# Antibody changes at the surface of an ATP-cone domain

The target is an ATP-cone domain-containing protein from Oceanirhabdus, possibly a single domain of it: MKVLKRNGSVQDFSIDKVKTSIRNAAEDTHKPITDGDVEILSRGIERRLESLMREEITSNDIFENTLLVLMKYRFYNLAKEYREGAMDR

The starting binder is an antibody Fv: VH: QVQLLESGGKLVKPGGSLRLSCAASGFTFDDYYTIWIRQAPGKGLEWISYISFLGGIKIYADSLMGRFTISRDNAKNSLYLQMNSLRTEDTAVYYCARGIFGLFFDEDDPEYDVHWGQGTLVTVSS VL: DIVMTQSPLSLPVTPGEPASISCRSSQSLELYPGGYELEWYLQKPGQSPQLLIYLASNRASGVPDRFSGSGSGTDFTLKISRVEAEDAGVYYCMQDLEDPYTFGGGTKVEIK

Predicted complex (target, then binder):
Amino acid sequence: MKVLKRNGSVQDFSIDKVKTSIRNAAEDTHKPITDGDVEILSRGIERRLESLMREEITSNDIFENTLLVLMKYRFYNLAKEYREGAMDR
Amino acid sequence: QVQLLESGGKLVKPGGSLRLSCAASGFTFDDYYTIWIRQAPGKGLEWISYISFLGGIKIYADSLMGRFTISRDNAKNSLYLQMNSLRTEDTAVYYCARGIFGLFFDEDDPEYDVHWGQGTLVTVSS
Amino acid sequence: DIVMTQSPLSLPVTPGEPASISCRSSQSLELYPGGYELEWYLQKPGQSPQLLIYLASNRASGVPDRFSGSGSGTDFTLKISRVEAEDAGVYYCMQDLEDPYTFGGGTKVEIK
Repeated sequence: MKVLKRNGSVQDFSIDKVKTSIRNAAEDTHKPITDGDVEILSRGIERRLESLMREEITSNDIFENTLLVLMKYRFYNLAKEYREGAMDR
Repeated sequence: QVQLLESGGKLVKPGGSLRLSCAASGFTFDDYYTIWIRQAPGKGLEWISYISFLGGIKIYADSLMGRFTISRDNAKNSLYLQMNSLRTEDTAVYYCARGIFGLFFDEDDPEYDVHWGQGTLVTVSS
Repeated sequence: DIVMTQSPLSLPVTPGEPASISCRSSQSLELYPGGYELEWYLQKPGQSPQLLIYLASNRASGVPDRFSGSGSGTDFTLKISRVEAEDAGVYYCMQDLEDPYTFGGGTKVEIK
């Protein structure tokens, strides 16, 4: 699975980059997040992206599916911080 | 004040098309996924579709069989439902709603702002 | 799809008396331990639905404390400790664990 960046470049999808983004956002929430939580969230996100059945996805696809999973699993403060961090990218 | 106002409901013939609109005000529309629900006359509630914050995720009830398309315009604070190939069983009041939780939801201040519009009636009849 | 079954279909109640409504799901609604993706709505005559209870047991903002939700797994209950005239309407449970979201068939509460 490939990621089409805003600048037109194509890179391999890395779940580790998603996990890093989640951990960075969690630091801003002042609430602890466990390694188990990160694994559960990242599996959910990956499963949703795979269900798109596309060889190439966008940064917006990753962003929206990450937010949806965070909200679905009731990580609302984390979802807010994740969105705020993405606005700075 | 949070407000959702549906419009566009009218009488259409089977096989016709119709576009419903929902105007949102009094809250940050971009922070909520949004939903269409319908209720046939004298019947219960049926969830139809939701759309994510930026419109990249769209989910539909299987009963729609691909005939409806949900969309949103965040610059206009508006939600839409394009209905094609309408059938008599699509006759219902159509409600728009925002999701149970927003991105600003604070577990320490649990203000639950699930809001439904007043509905717009779609009648599909010969 | 998760099937939601409500009982009773109709519930006549004398003002001041308790009421109890049952909702059962075809599968567990637990996403996290102790967290159940189940909501209760009230649709008063001529009105759009309003949220009463979220996550099985939490009252929505502005909902009187005579309303309470309970249950776990597949079996959920909405209770009204002392029914008032304004409580008349149709009560729906809804699951939002899995797409598509599904509603129960409704319970009509009538004030006698």

The site is mostly helical. Target F63, L67, L68, M71 and Y76 offer nonpolar surface, with acidic E64 and basic K31, R48, K72, R74, K80 and R83 around them. Numbering is sequential along each chain, and residues without a VH or VL label belong to the target.

All structures and binding changes here are computed, not measured. Each variant is compared with the reference, the best design so far, and its changes carry forward only if it becomes the new reference.

## VH F53H + VL Y32F

VH F53, in CDR-H2, rests against L67, while VL Y32, in CDR-L1, lies against Y73 and F75. With these changes, the model suggests, the binder may well bind much less avidly. It cannot be placed reliably, so contacts offer no explanation.

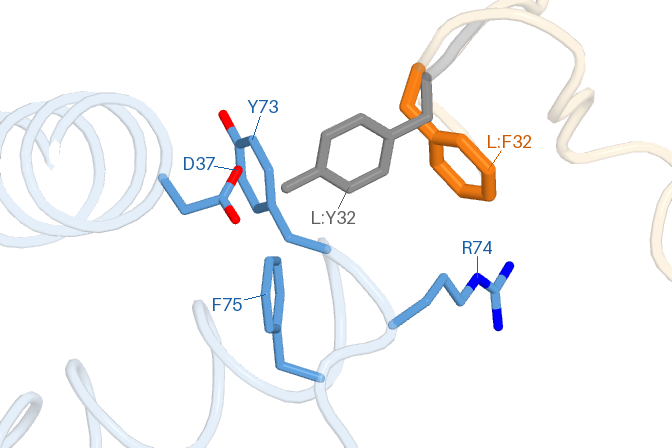
VL Y32F is laid onto the reference pose near D37, Y73, R74 and F75, with the old side chain gray, the new one orange and target residues blue. Here and below, any dashes link polar atoms that lie close in one sampled model; the discussion ignores those that don't recur across predictions.

## VH L54R + I57N + F101E

VH L54 touches F63 and E64, hydrogen-bonding to the latter through its backbone. VH I57 covers E64, N65 and L68, and VH F101 meets Y76. Adding these changes should make predicted binding far weaker. No dependable pose emerges, but replacing hydrophobic groups with polar ones plausibly strips away packing.

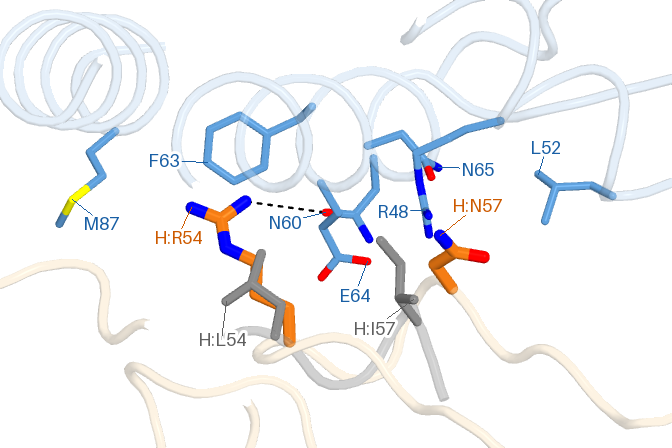
VH I57N and L54R are shown with R48, N60, F63, E64 and N65.

## VH S52Y + F53K

VH S52 hydrogen-bonds to E64, and VH F53 contacts L67. In the model, the pair appears to impair binding severely. The pose is uncertain, though tyrosine may crowd the serine's space and lysine is a poor partner for leucine.

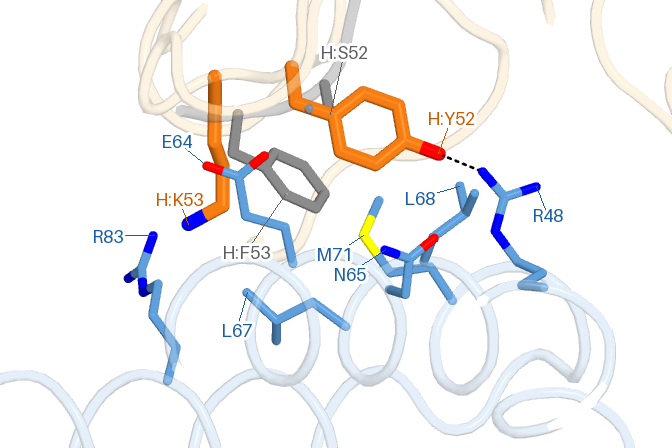
VH S52Y and F53K are shown with E64, L67, L68 and M71.

## VH I57M + E107T

VH I57 sits against E64, N65 and L68, while VH E107 forms a salt bridge with K31. Versus the reference, this variant is predicted to bind far worse. Threonine cannot keep the charge pair, but without a trustworthy pose the cause stays open.

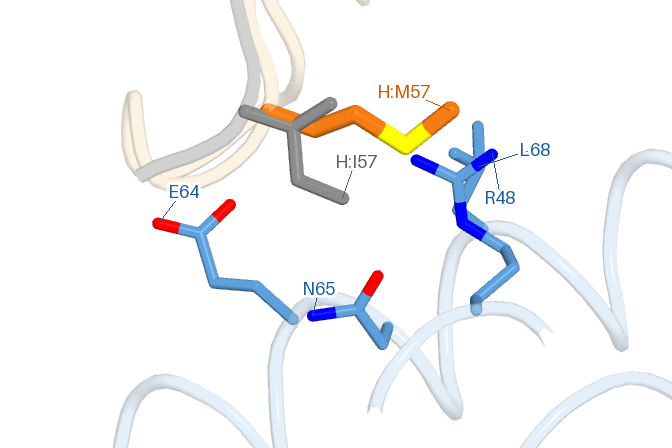
VH I57M is laid onto the reference pose near E64, N65 and L68.

## VH S52G + VL D96T

VH S52 hydrogen-bonds to E64, and the backbone of VL D96 to K72. What these changes do, basically, is leave predicted binding as it was. VH G52 only grazes E64, while VL T96 keeps the backbone bond. The serine hydroxyl seems dispensable, and a backbone bond can outlast a side-chain swap.

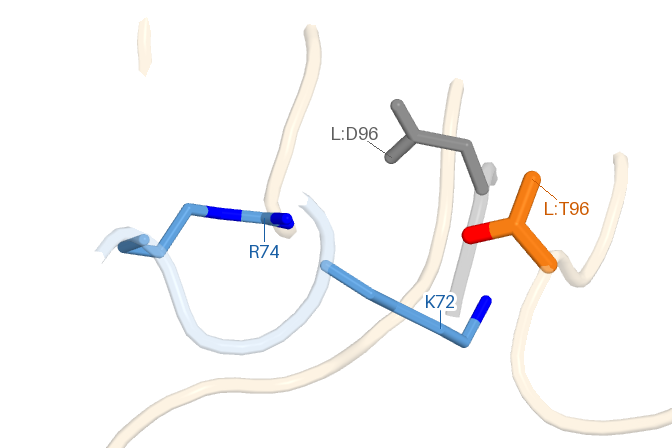
VL D96T is shown with K72 and R74.

## VH G102V + VL Y32P

VH G102 just brushes M71, and VL Y32 contacts Y73 and F75. With this pair, the binder may well bind less avidly in the model. Its placement is unresolved. Proline removes an aromatic ring and restricts the backbone, either of which could matter.

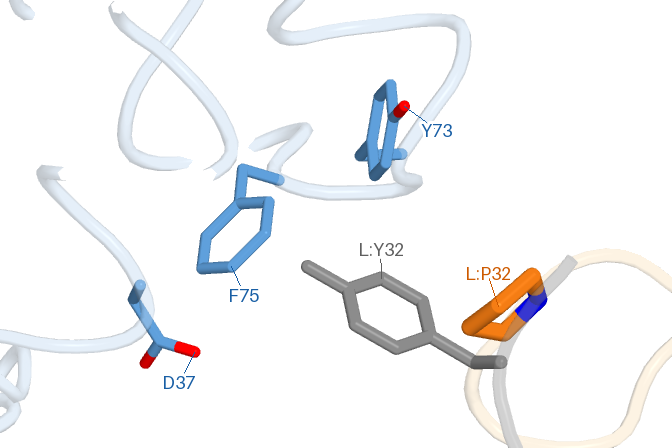
VL Y32P is shown with D37, Y73 and F75.

## VH F53M + L103E + VL L97W

VH F53 touches L67, VH L103 touches L67 and R83, and the VL L97 backbone bonds to K72. These changes should make computed binding weaker. VH M53 keeps L67 and adds a backbone bond to E64, but VH E103 has no lasting contact and VL W97 hardly reaches K72. Lost packing at VH 103 is a plausible contributor, despite basic R83 nearby.

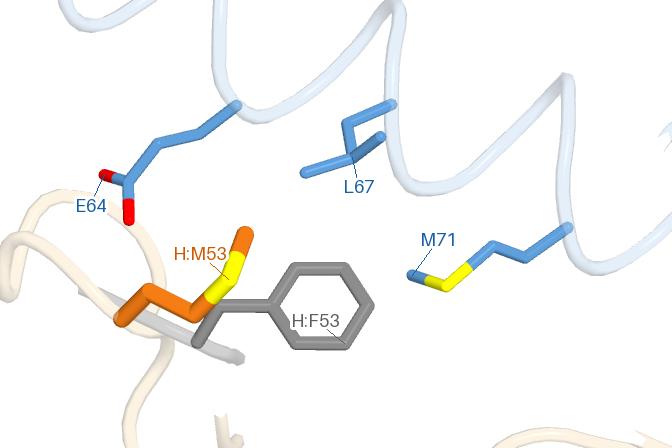
VH F53M is shown with E64, L67 and M71.

## VH F53Y + VL L31I

VH F53 leans on L67, and VL L31 on K72 and Y73. The pair appears to impair predicted binding. Both replacements keep those partners, although VL Y32 loses F75. The contacts explain little here, and even conservative swaps may disturb a close fit.

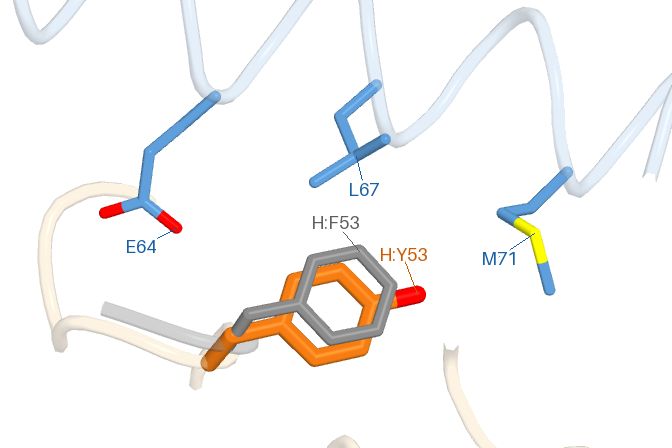
VH F53Y is shown with E64, L67 and M71.

## VH F101Y + L103F

In CDR-H3, VH F101 meets Y76, and VH L103 meets L67 and R83. Versus the reference, this variant is expected to bind better, and it becomes the new reference. VH Y101 now rests on M71, while VH F103 keeps L67 and R83 and also reaches M71, A79 and K80. The larger ring probably fills this patch more fully, including the nonpolar stems of lysine and arginine, though neither change is tested alone.

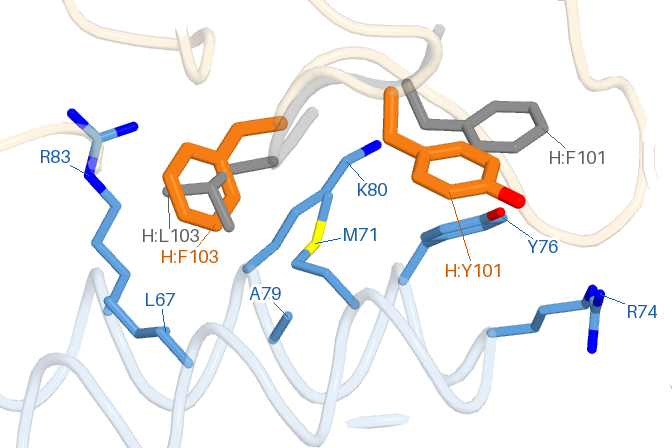
VH L103F and F101Y are shown with L67, M71, Y76, A79, K80 and R83.

## VH F103E + D106H + VL Y32F

VH F103 spans the patch from L67 to R83, VH D106 skims N77, and VL Y32 here contacts I40 and Y73. What this set does, basically, is reduce predicted binding. Neither VH replacement holds a contact, and VL F32 keeps only Y73. Glutamate again fails to engage at VH 103, suggesting that this patch prefers nonpolar bulk.

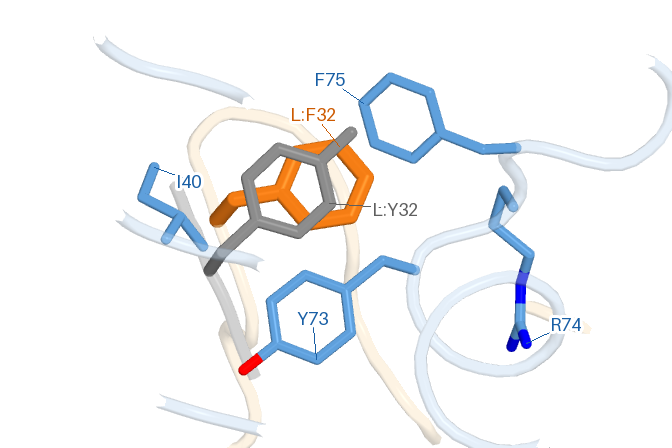
VL Y32F is shown with I40, Y73, R74 and F75.

## VH G56S + VL E37H

The VH G56 backbone bonds to E64, and VL E37 forms a salt bridge with R74. With these changes, the binder may well bind far more avidly, the model predicts, and this variant becomes the reference.

VH S56 keeps the backbone bond, adds a side-chain bond to E64 and nestles against it and N60. The VH F53 backbone also engages E64. VL H37 trades the salt bridge for contact with K72 and a hydrogen bond to its backbone. Fuller hydrogen bonding around the carboxylate and the new K72 anchor could both contribute.

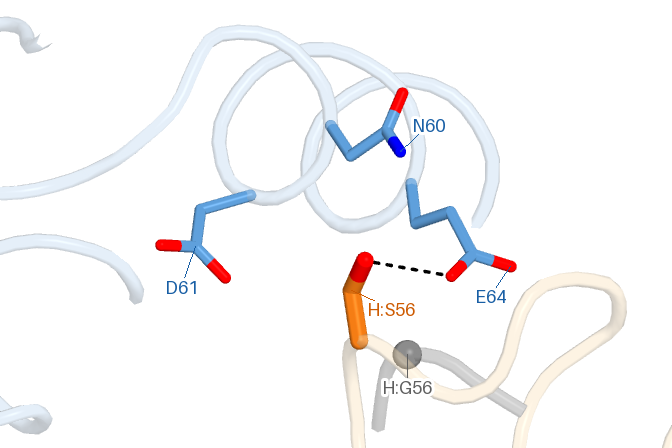
VH G56S is shown with N60, D61 and E64.

## VH G102T + D106S

VH G102 grazes M71, and VH D106 has no stable partner. Adding these changes should make predicted binding essentially no different. The replacements are just as detached, so these side chains probably matter little in this pose. Elsewhere, VH P110 gains M71 and VL Y101 bonds to K72, while VH E107 loses N77.

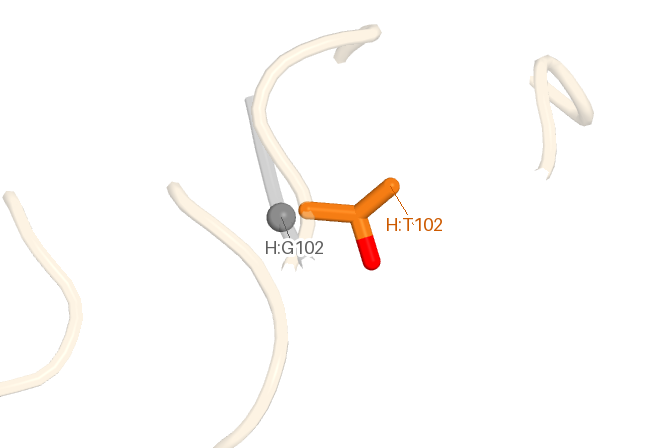
VH G102T is shown with no target residue close enough to draw.

## VH D31E + Y101G + VL Y32P

VH D31 forms a salt bridge with R83, and VH Y101 now covers L68, M71 and K72. VL Y32 contacts Y73 and F75 and hydrogen-bonds to D37 and, through its backbone, R74. The set appears to impair modelled binding sharply. VH E31 scarcely meets R83, VH G101 disengages, and VL P32 only brushes Y73. Losing both rings likely outweighs new salt bridges from VH E107 and D108 to K31.

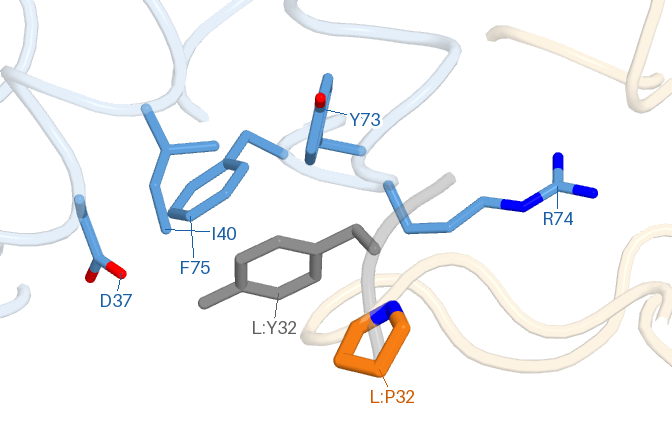
VL Y32P is shown with D37, Y73, R74 and F75.

## VL G35W + D99W

VL G35 lightly contacts R74, and VL D99 forms a salt bridge with R48. Versus the reference, this variant is predicted to bind far worse. VL W35 lies against R74, and VL W99 against R48 and L68. However, the salt bridge is gone, VH Y33 loses L68, and VH Y101 shifts from L68 and K72 to Y76. The added bulk may displace existing packing.

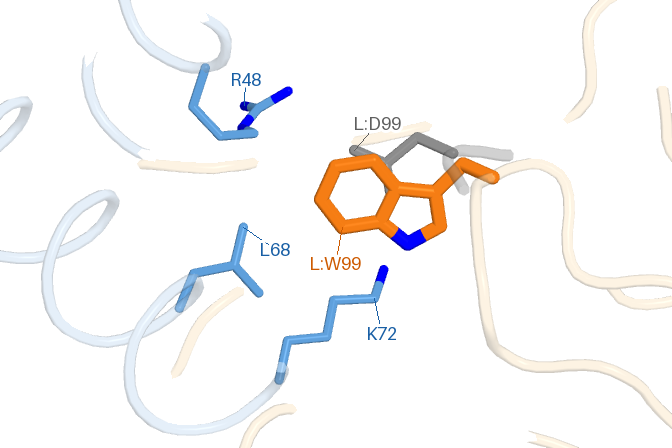
VL D99W is shown with R48, L68 and K72.

## VH D31L + VL Y101N

VH D31 pairs with R83, while VL Y101 is at the edge of contact with K72. What these changes do, basically, is reduce computed binding. VH L31 touches R83 without complementing its charge, which may be the cost. VL N101 holds no contact, and VH F103 loses A79, although VL D99 gains a salt bridge to K72.

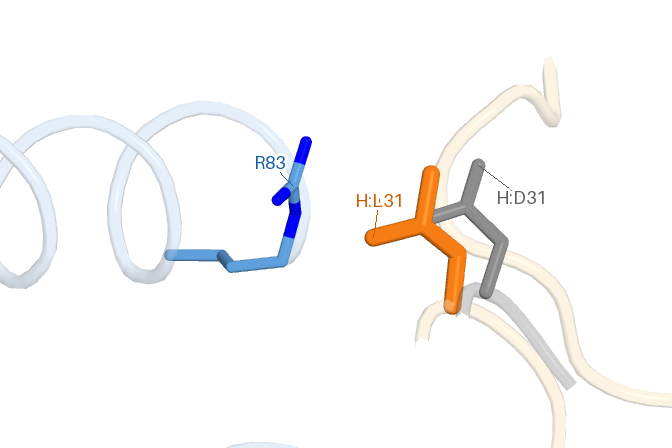
VH D31L is shown with R83.

## VH G55S + F105A + E107D

The VH G55 backbone bonds to E64, VH F105 touches Y76, and VH E107 now rests against N77. With this set, the binder may well bind more avidly in the model, making it the new reference.

VH S55 keeps its backbone bond. VH A105 still touches Y76 and adds a backbone bond to K80. VH D107 forms a salt bridge with K31 and hydrogen-bonds to the backbones of Y76 and N77. VH P110 and VL Y32 gain packing against R74, though VL Y32 loses D37 and F75. The shorter side chains may let CDR-H3 settle closer, but no single change can take the credit.

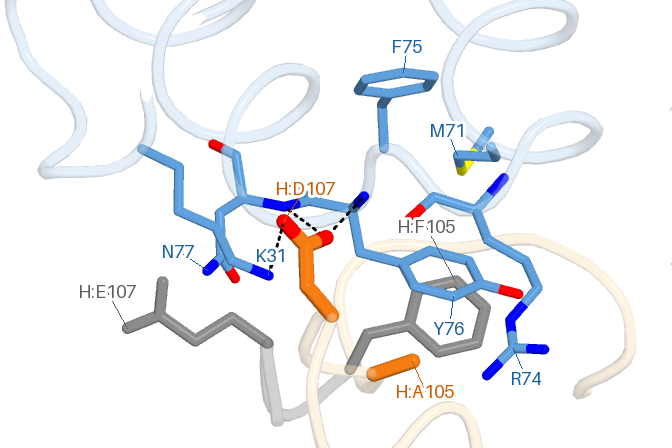
VH E107D and F105A are shown with K31, R74, Y76 and N77.

## VH Y50W + S52M

VH Y50 skims R48 and L68, and VH S52 hydrogen-bonds to E64. Adding this pair should make predicted binding much weaker. VH W50 contacts L68, and VH M52 contacts E64, L67 and L68. Despite some gains elsewhere, VH Y33 loses L68 and M71, and VH S56 loses its side-chain bond to E64. Since glycine is tolerated at VH 52, crowding seems likelier than the missing hydroxyl.

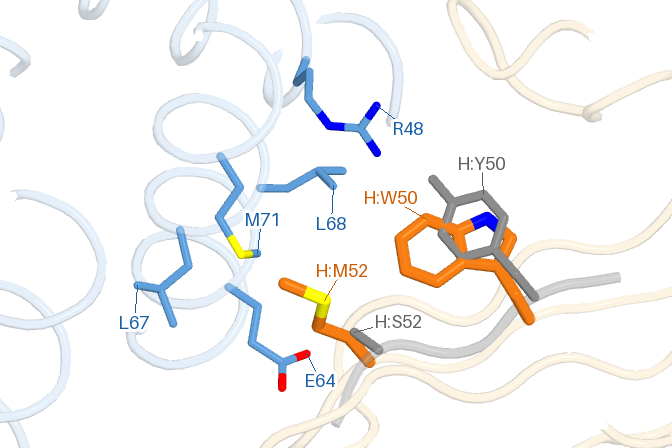
VH S52M and Y50W are shown with R48, E64, L67, L68 and M71.

## VH S55R + S56D + VL D99G

VH S55 and S56 both hydrogen-bond to E64, with VH S56 also touching N60, and VL D99 pairs with R48. These changes appear to impair predicted binding greatly. No reliable pose is found, but aspartate could repel E64, and glycine cannot keep the R48 salt bridge.

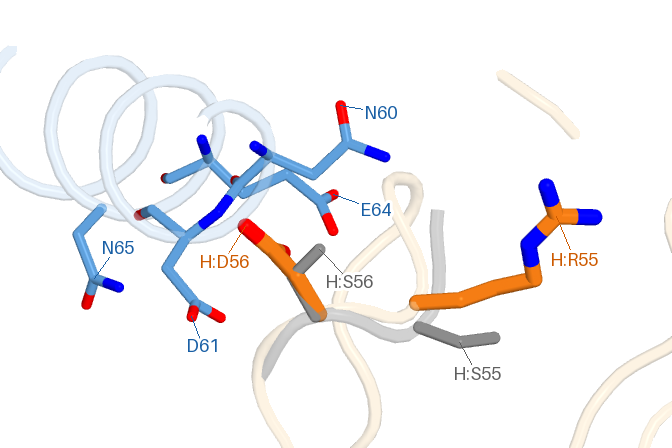
VH S56D and S55R are laid onto the reference pose near N60, D61, E64 and N65.

## The resulting design

The best design carries VH G55S + G56S + F101Y + L103F + F105A + E107D + VL E37H. It is predicted to bind far better than the start, with a confidently modelled interface.

Its sequence is: VH: QVQLLESGGKLVKPGGSLRLSCAASGFTFDDYYTIWIRQAPGKGLEWISYISFLSSIKIYADSLMGRFTISRDNAKNSLYLQMNSLRTEDTAVYYCARGIYGFFADDDDPEYDVHWGQGTLVTVSS VL: DIVMTQSPLSLPVTPGEPASISCRSSQSLELYPGGYHLEWYLQKPGQSPQLLIYLASNRASGVPDRFSGSGSGTDFTLKISRVEAEDAGVYYCMQDLEDPYTFGGGTKVEIK

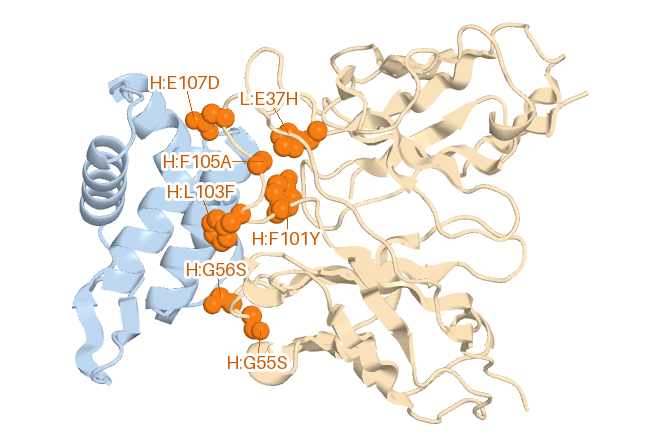
The whole complex is shown with the target pale blue, the binder pale orange and side chains that differ from the start as orange spheres.

## What this target wants

The predictions favor small residues at VH 52, 55 and 56, where CDR-H2 surrounds E64 with backbone and serine hydrogen bonds. Beside them, VH F53, L54 and I57 cover F63, L67 and L68. Aromatic rings suit VH 101, against L68, M71 and K72, and VH 103, between L67 and R83.

Around this core, the favored design places aspartates opposite basic residues: VH 31 with R83, VH 106 with K80, VH 107 and 108 with K31, and VL 99 with R48. Alanine suffices at VH 105. VL H37 and the backbones of VL 96 and 97 hold K72, while VL L31 and Y32 cover Y73.

The predictions argue against bulk at VH 52, acid at VH 56 or 103, replacing VH F53 or VL Y32, and giving up the aspartates at VH 31 and VL 99. Because every variant combines changes, these preferences for individual positions remain inferences.